# Designing a nanobody against the ribosomal processing cysteine protease Prp

The starting design is a nanobody (VHH) modelled against Prp from a Bacillota bacterium. It sits across a target helix and the neighbouring loops and strands, with CDR2 supplying much of the interface.

Target sequence: MIEIKVKRDNKGNPVNIEIQGHALFAPHGNDIVCAAVSVLTQTIIFALEDLVGLKLPVKMEEGYLLIAPPAKMGKEQEEKCHLLLETMLLGLEETAKAYPRYILFKD

Starting nanobody: QVQLQESGGGLVQAGGSLRLSCVASGRIALANVMVWFRQAPGKERKFVAAILFFFINYAESVKGRFTISRDNAKNTVHLQMNSLKPEDTAVYYCHSYNALTGEEYWGKGTQVTVSS

The two are predicted to dock like this:
């Protein structure tokens, strides 16, 4: 089971995105869900760093990923960051609809 | 086309440590699971550890002793092996498979020998 927890500020912007769980095993099935989550999250991290110029403080441990926007951003960077994080969450939500036994949004 | 090359094997006394490396010579997709397997003489190849981004899994026999990690900048996967036992003696294989397509690659293996 992969669990996703999103904290939002009073404007509705994501300020803390936690993803945790594990599903890598042989044989197949759960690897597809882990692959989908991995591609979505890594792509957005790359986009923030390479396309927006933001150095994200990403905390990563075994089966745990925390994504939070930087405390200080330019106005244009902030808008792009929020859009990319909402895009990531949209993709994760659609993946959860396709695999409801494997992904759970909390809170 | 991806080629995988293992290194870091050798002879070590029980209780010692070794660090295995696997360098990929081509592009590894974000959906590729990187895996270590091992094969002792006369036995079947067995799962050791796997990594896909922050998702990690270990065989029960190596939990707490082995650590898998990935260096994307160097296109390299590592296996840190601590508290080695004679039972860990095997050829260790680096393996990569794409979780979406099933495309897979194998390294040629590196020998690890743990003497008592």
């Amino acid at each position: 089971m992969i669990e996703i927890k999103v904290k939002r500020d009073n404007k509705g912007n994501p300020v803390n995105i936690e993803i945790q769980g594990h599903a890598l095993f042989a044989p197949h099935g759960n690897d597809i869900v882990c692959a989908a989550v991995s591609v979505l999250t890594q792509t957005i991290i790359f986009a923030l760093e390479d396309l927006v110029g933001l150095k994200l403080p990403v905390k990563m441990e075994e089966g745990y990923l925390l994504i939070a926007p930087p405390a200080k951003m330019g106005k244009e960077q902030e808008e792009k960051c929020h859009l990319l994080l909402e895009t990531m969450l949209l993709g994760l939500e659609e993946t959860a609809k396709a695999y409801p036994r494997y992904i759970l949004f909390k809170d | 086309q991806v080629q995988l090359q293992e290194s870091g094997g050798g002879l070590v006394q029980a209780g010692g440590s070794l660090r295995l490396s696997c360098v990929a010579s081509g592009r590894i997709a974000l959906a590729n699971v990187m895996v270590w397997f091992r094969q002792a003489p006369g036995k079947e190849r067995k799962f050791v550890a796997a990594i896909l981004f922050f998702f990690i899994n270990y065989a029960e026999s190596v939990k707490g002793r082995f650590t898998i990690s990935r260096d994307n900048a160097k296109n390299t996967v590592h296996l840190q092996m601590n508290s080695l036992k004679p039972e860990d003696t095997a050829v260790y294989y680096c393996h990569s498979y794409n979780a979406l397509t099933g495309e897979e690659y194998w390294g040629k293996g590196t020998q690890v020998t743990v003497s008592s």

Numbering runs sequentially along each chain, not by an antibody scheme. Binder residues L52, F53, F54 and F55 cover a largely nonpolar surface that includes target C34, V37, M60 and L65. In CDR1, L30 rests against target Q42 and F46, while in CDR3, Y97 hydrogen-bonds to target D31.

Structures and outcomes alike are computed, so each ranking reflects a prediction rather than an experiment. Every candidate makes one substitution in the best design so far and is compared with it.

## A99F

A99F ranks lower than the starting design. The CDR3 alanine touches target D31, whereas phenylalanine contacts A35 instead. The ring may be too bulky to sit where the methyl group does.

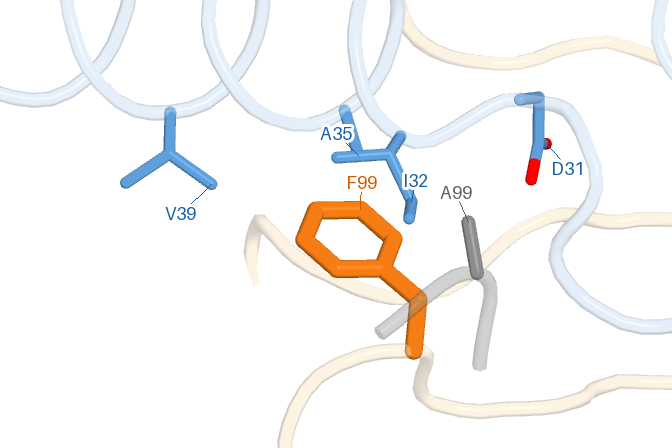
A99F near target D31, I32, A35 and V39, with the old side chain gray, the new one orange and target residues blue. The close-ups each come from a single predicted structure, whose polar contacts are dashed; the text follows the consensus of the predictions, so the two can differ.

## L30K

L30K also ranks lower. Lysine keeps leucine's contacts with target Q42 and F46, so the contacts alone do not explain the drop. A charge may be unwelcome along this partly hydrophobic stretch of helix.

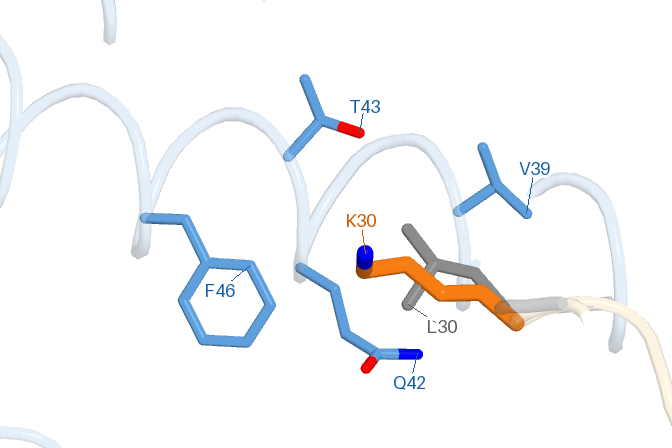
L30K beside target V39, Q42, T43 and F46.

## L52V

With L52V, the design ranks lower. Leucine in CDR2 reaches target L24, C34, A35 and S38, but valine retains only C34. Both are nonpolar, which suggests that length is needed to span the space between target loop and helix.

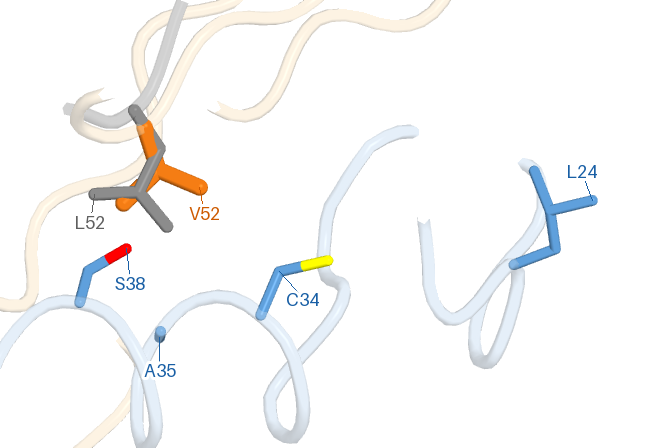
L52V with target L24, C34, A35 and S38.

## N57D

N57D ranks higher and becomes the best design so far. The CDR2 asparagine hydrogen-bonds to the backbone of target L24. Aspartate bonds to the backbone of both L24 and F25 and nestles against them, although binder A99 loosens its contact with target D31. A carboxylate readily accepts hydrogen bonds from backbone NH groups, a plausible reason for the gain.

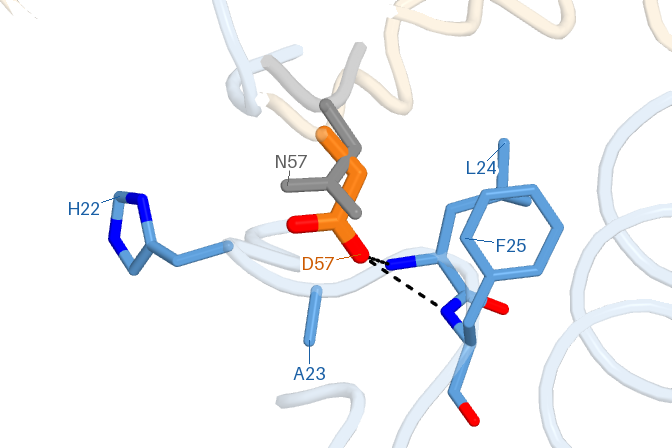
N57D beside target H22, A23, L24 and F25.

## A99P

A99P, tested with D57 in place, ranks about the same and is not kept. Alanine now only grazes target D31, I32 and A35, while proline meets them more fully. A compact ring seems tolerated here, but closer contact brings no clear benefit.

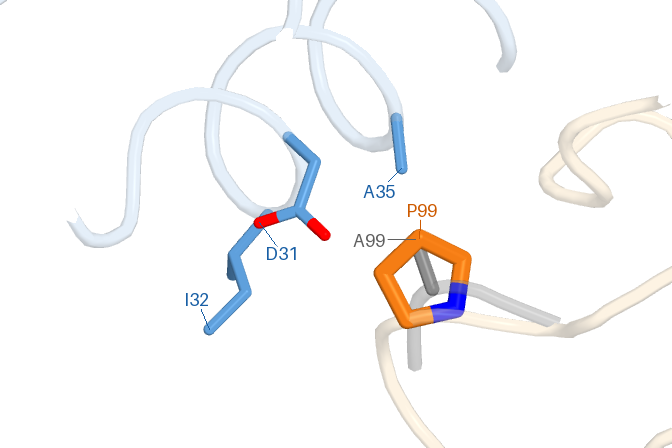
A99P with target D31, I32 and A35.

## D57Q

The D57Q candidate ranks lower. Glutamine still lies against target L24 and F25, but loses the hydrogen bond to L24, and neighbouring contacts rearrange. The longer, neutral amide probably matches this backbone less well than aspartate does.

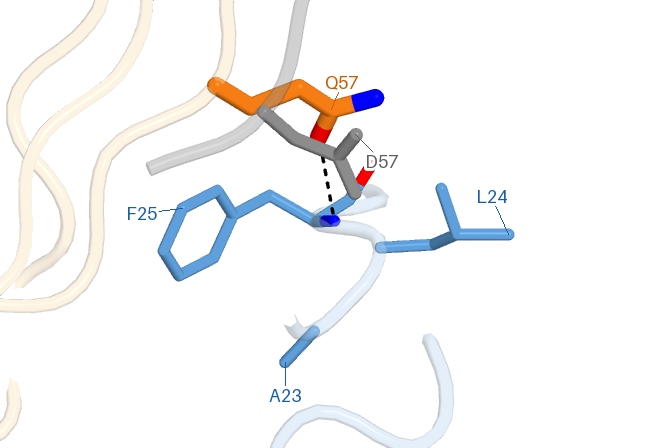
D57Q beside target A23, L24 and F25.

## F54Q

F54Q ranks far lower. The CDR2 phenylalanine contacts target I19, M60, G63, Y64 and L65. Glutamine keeps M60, L65 and the backbone-to-backbone hydrogen bond with G63, but gives up the rest. The likely cost is a polar amide in hydrophobic surroundings.

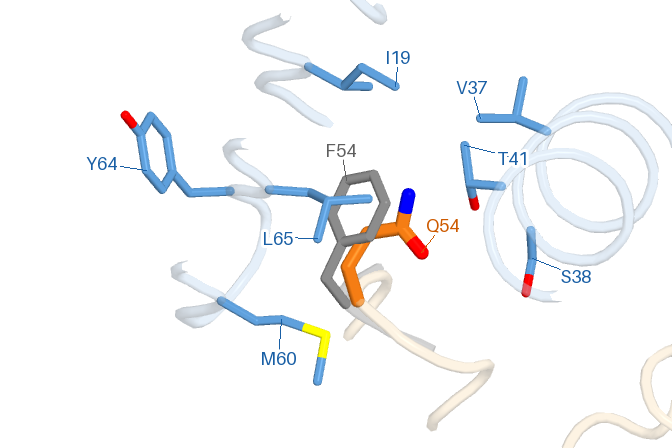
F54Q among target I19, V37, S38, T41, M60, Y64 and L65.

## A31F

Substituting A31F in CDR1 gives a design that ranks lower. Alanine brushes target A35 and V39. Phenylalanine presses against V39, but binder L30 loses contact with target V39 and Q42. The ring appears to gain its place at its neighbour's expense.

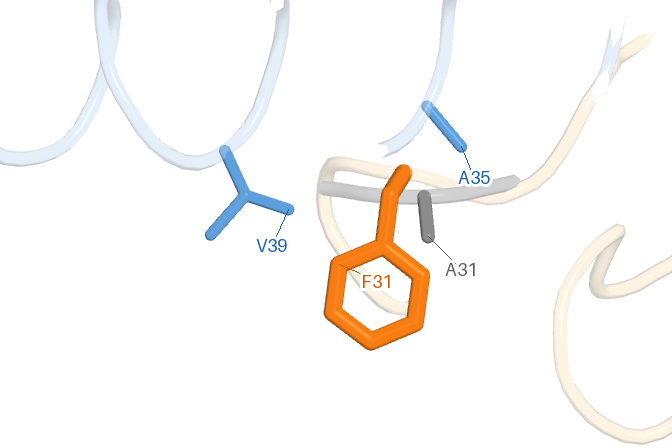
A31F next to target A35 and V39.

## L100F

L100F ranks higher and is carried forward alongside N57D. The CDR3 leucine only skims target I32 and A35, whereas phenylalanine settles against both and adds A36. Small alanines leave an open, nonpolar helix face that a flat ring plausibly covers better.

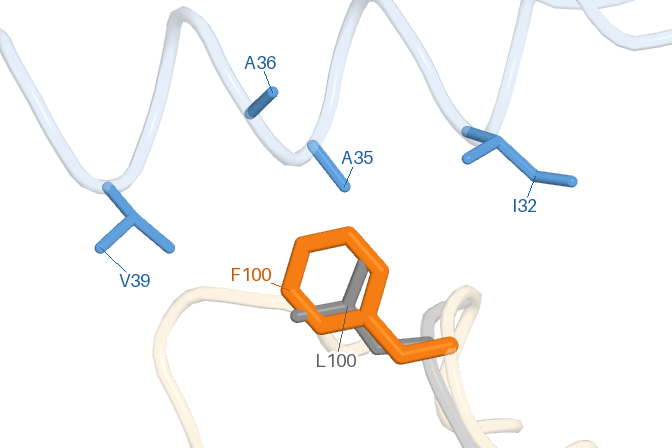
L100F with target I32, A35, A36 and V39.

## F54R

F54R ranks far lower than the N57D+L100F design. No reliable binding arrangement is predicted, so arginine's contacts cannot be interpreted. A long, charged side chain presumably suits the hydrophobic site around target I19, M60 and L65 poorly.

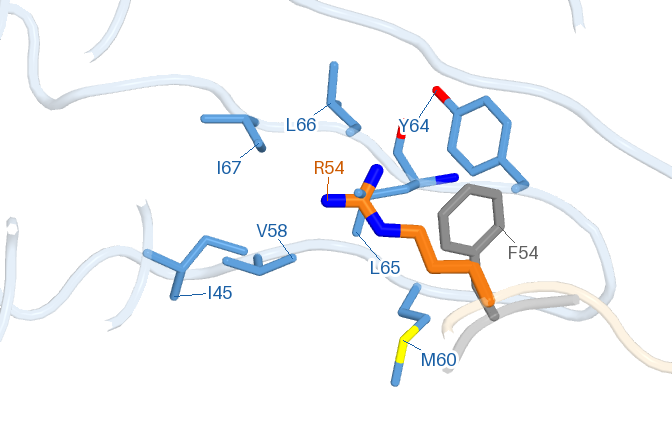
F54R laid onto the earlier design's pose, with target I45, V58, M60, Y64, L65, L66 and I67.

## A50S

A50S ranks far lower too. The CDR2 alanine touches target F25, while serine makes no consistent target contact. Binder framework residue F47 also loses F25, and binder L52 loses target L24. Even an added hydroxyl may be enough to unsettle this nonpolar cluster.

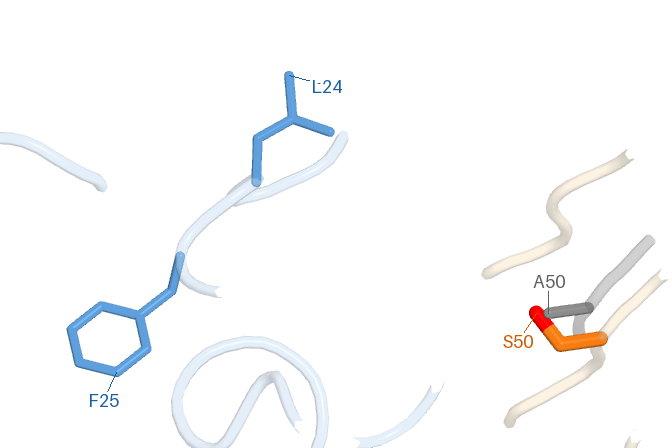
A50S beside target L24 and F25.

## F54V

The ranking is essentially unchanged by F54V, which is not adopted. Valine loses target I19 and L65 but keeps M60, G63, Y64 and the backbone hydrogen bond. Binder L30, F53 and F55 gain contacts that may compensate. Set beside glutamine and arginine, valine suggests that nonpolar character matters more here than an aromatic ring.

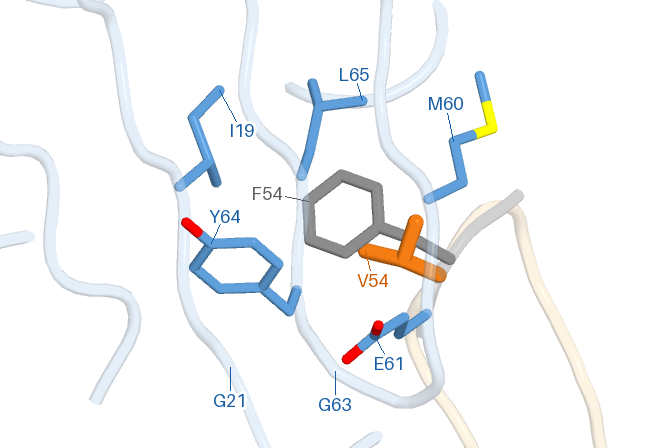
F54V among target I19, G21, M60, E61, G63, Y64 and L65.

## Y97R

Y97R ranks lower. Arginine replaces tyrosine's hydrogen bond to target D31 with a salt bridge, but binder D57 loses its hold on target L24. That disturbance may outweigh the charge pairing, so a substitution has to be judged across the whole interface.

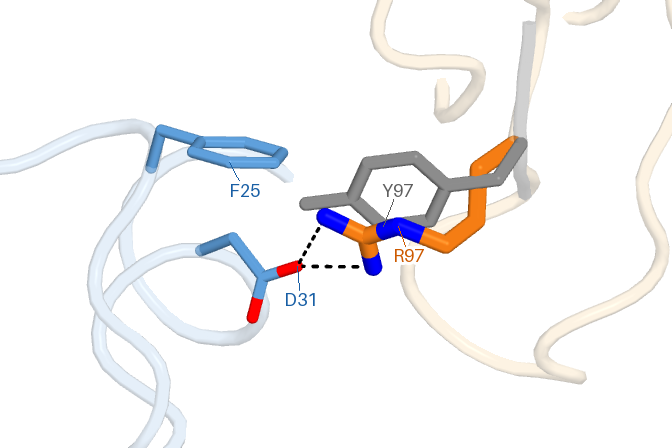
Y97R with target F25 and D31.

## L52N

With L52N, the design ranks far lower. Asparagine trades leucine's packing against target L24, C34, A35 and S38 for a hydrogen bond to S38. Binder D57 also loses its hydrogen bonds to the target backbone. Together with valine, this suggests that the position needs both reach and hydrophobicity.

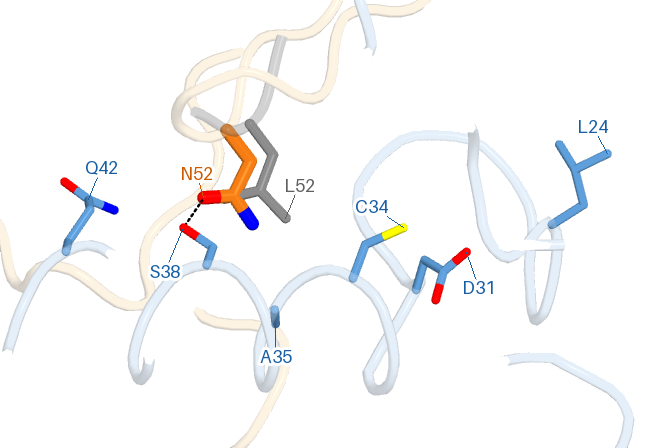
L52N among target L24, D31, C34, A35, S38 and Q42.

## I56P

I56P ranks far lower. Both side chains touch target E62, and binder Y58 even gains a hydrogen bond to it, so the contacts do not account for the result. Proline restricts the backbone and lacks an NH, which could strain CDR2.

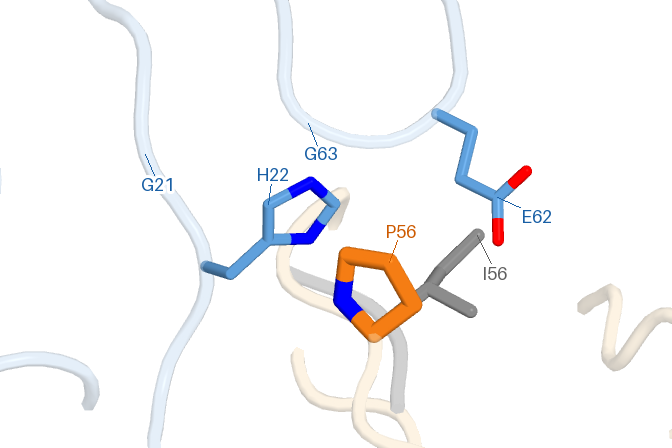
I56P near target G21, H22, E62 and G63.

## I51V

I51V ranks about the same and is left out. Both residues make only glancing contact with target L24, and a new hydrogen bond from binder N72 to target Q42 brings no evident advantage. This CDR2 side chain seems peripheral to the interface.

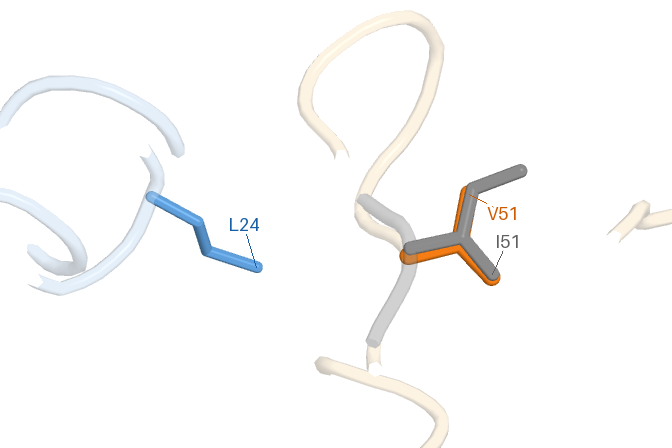
I51V near target L24.

## N57D+L100F

The best design overall is N57D+L100F. It ranks far higher than the start, and its interface is predicted with confidence.

Final nanobody: QVQLQESGGGLVQAGGSLRLSCVASGRIALANVMVWFRQAPGKERKFVAAILFFFIDYAESVKGRFTISRDNAKNTVHLQMNSLKPEDTAVYYCHSYNAFTGEEYWGKGTQVTVSS

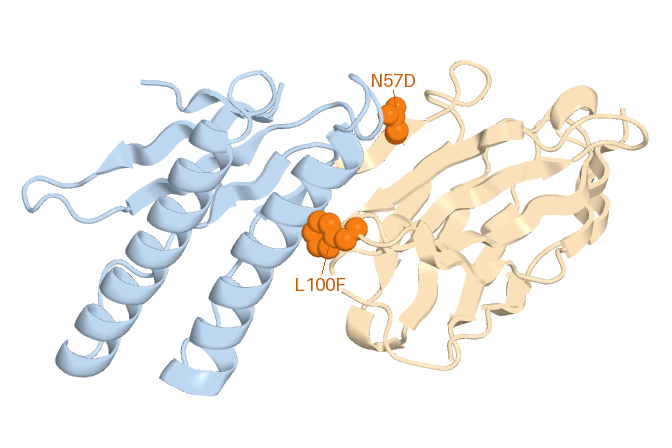
The whole final complex, with the target pale blue, the binder pale orange and the side chains that differ from the start as orange spheres.

## What this target wants from a binder

The predictions favor a hydrophobic CDR2 core: a small nonpolar residue at 50 against target F25, leucine at 52 between loop and helix, and phenylalanine or valine at 54, with its backbone bonded to target G63. Binder F47, F53 and F55 also carry modelled contacts, though they are never varied.

Around that core, the predictions favor aspartate at 57 for the backbone of target L24 and F25, and phenylalanine at 100 over target I32, A35 and A36. Leucine is preferred to lysine at 30, and tyrosine to arginine at 97.

The changes to avoid are polar side chains at 50, 52 or 54, a shorter side chain at 52, proline at 56, and large aromatic rings at 31 or 99.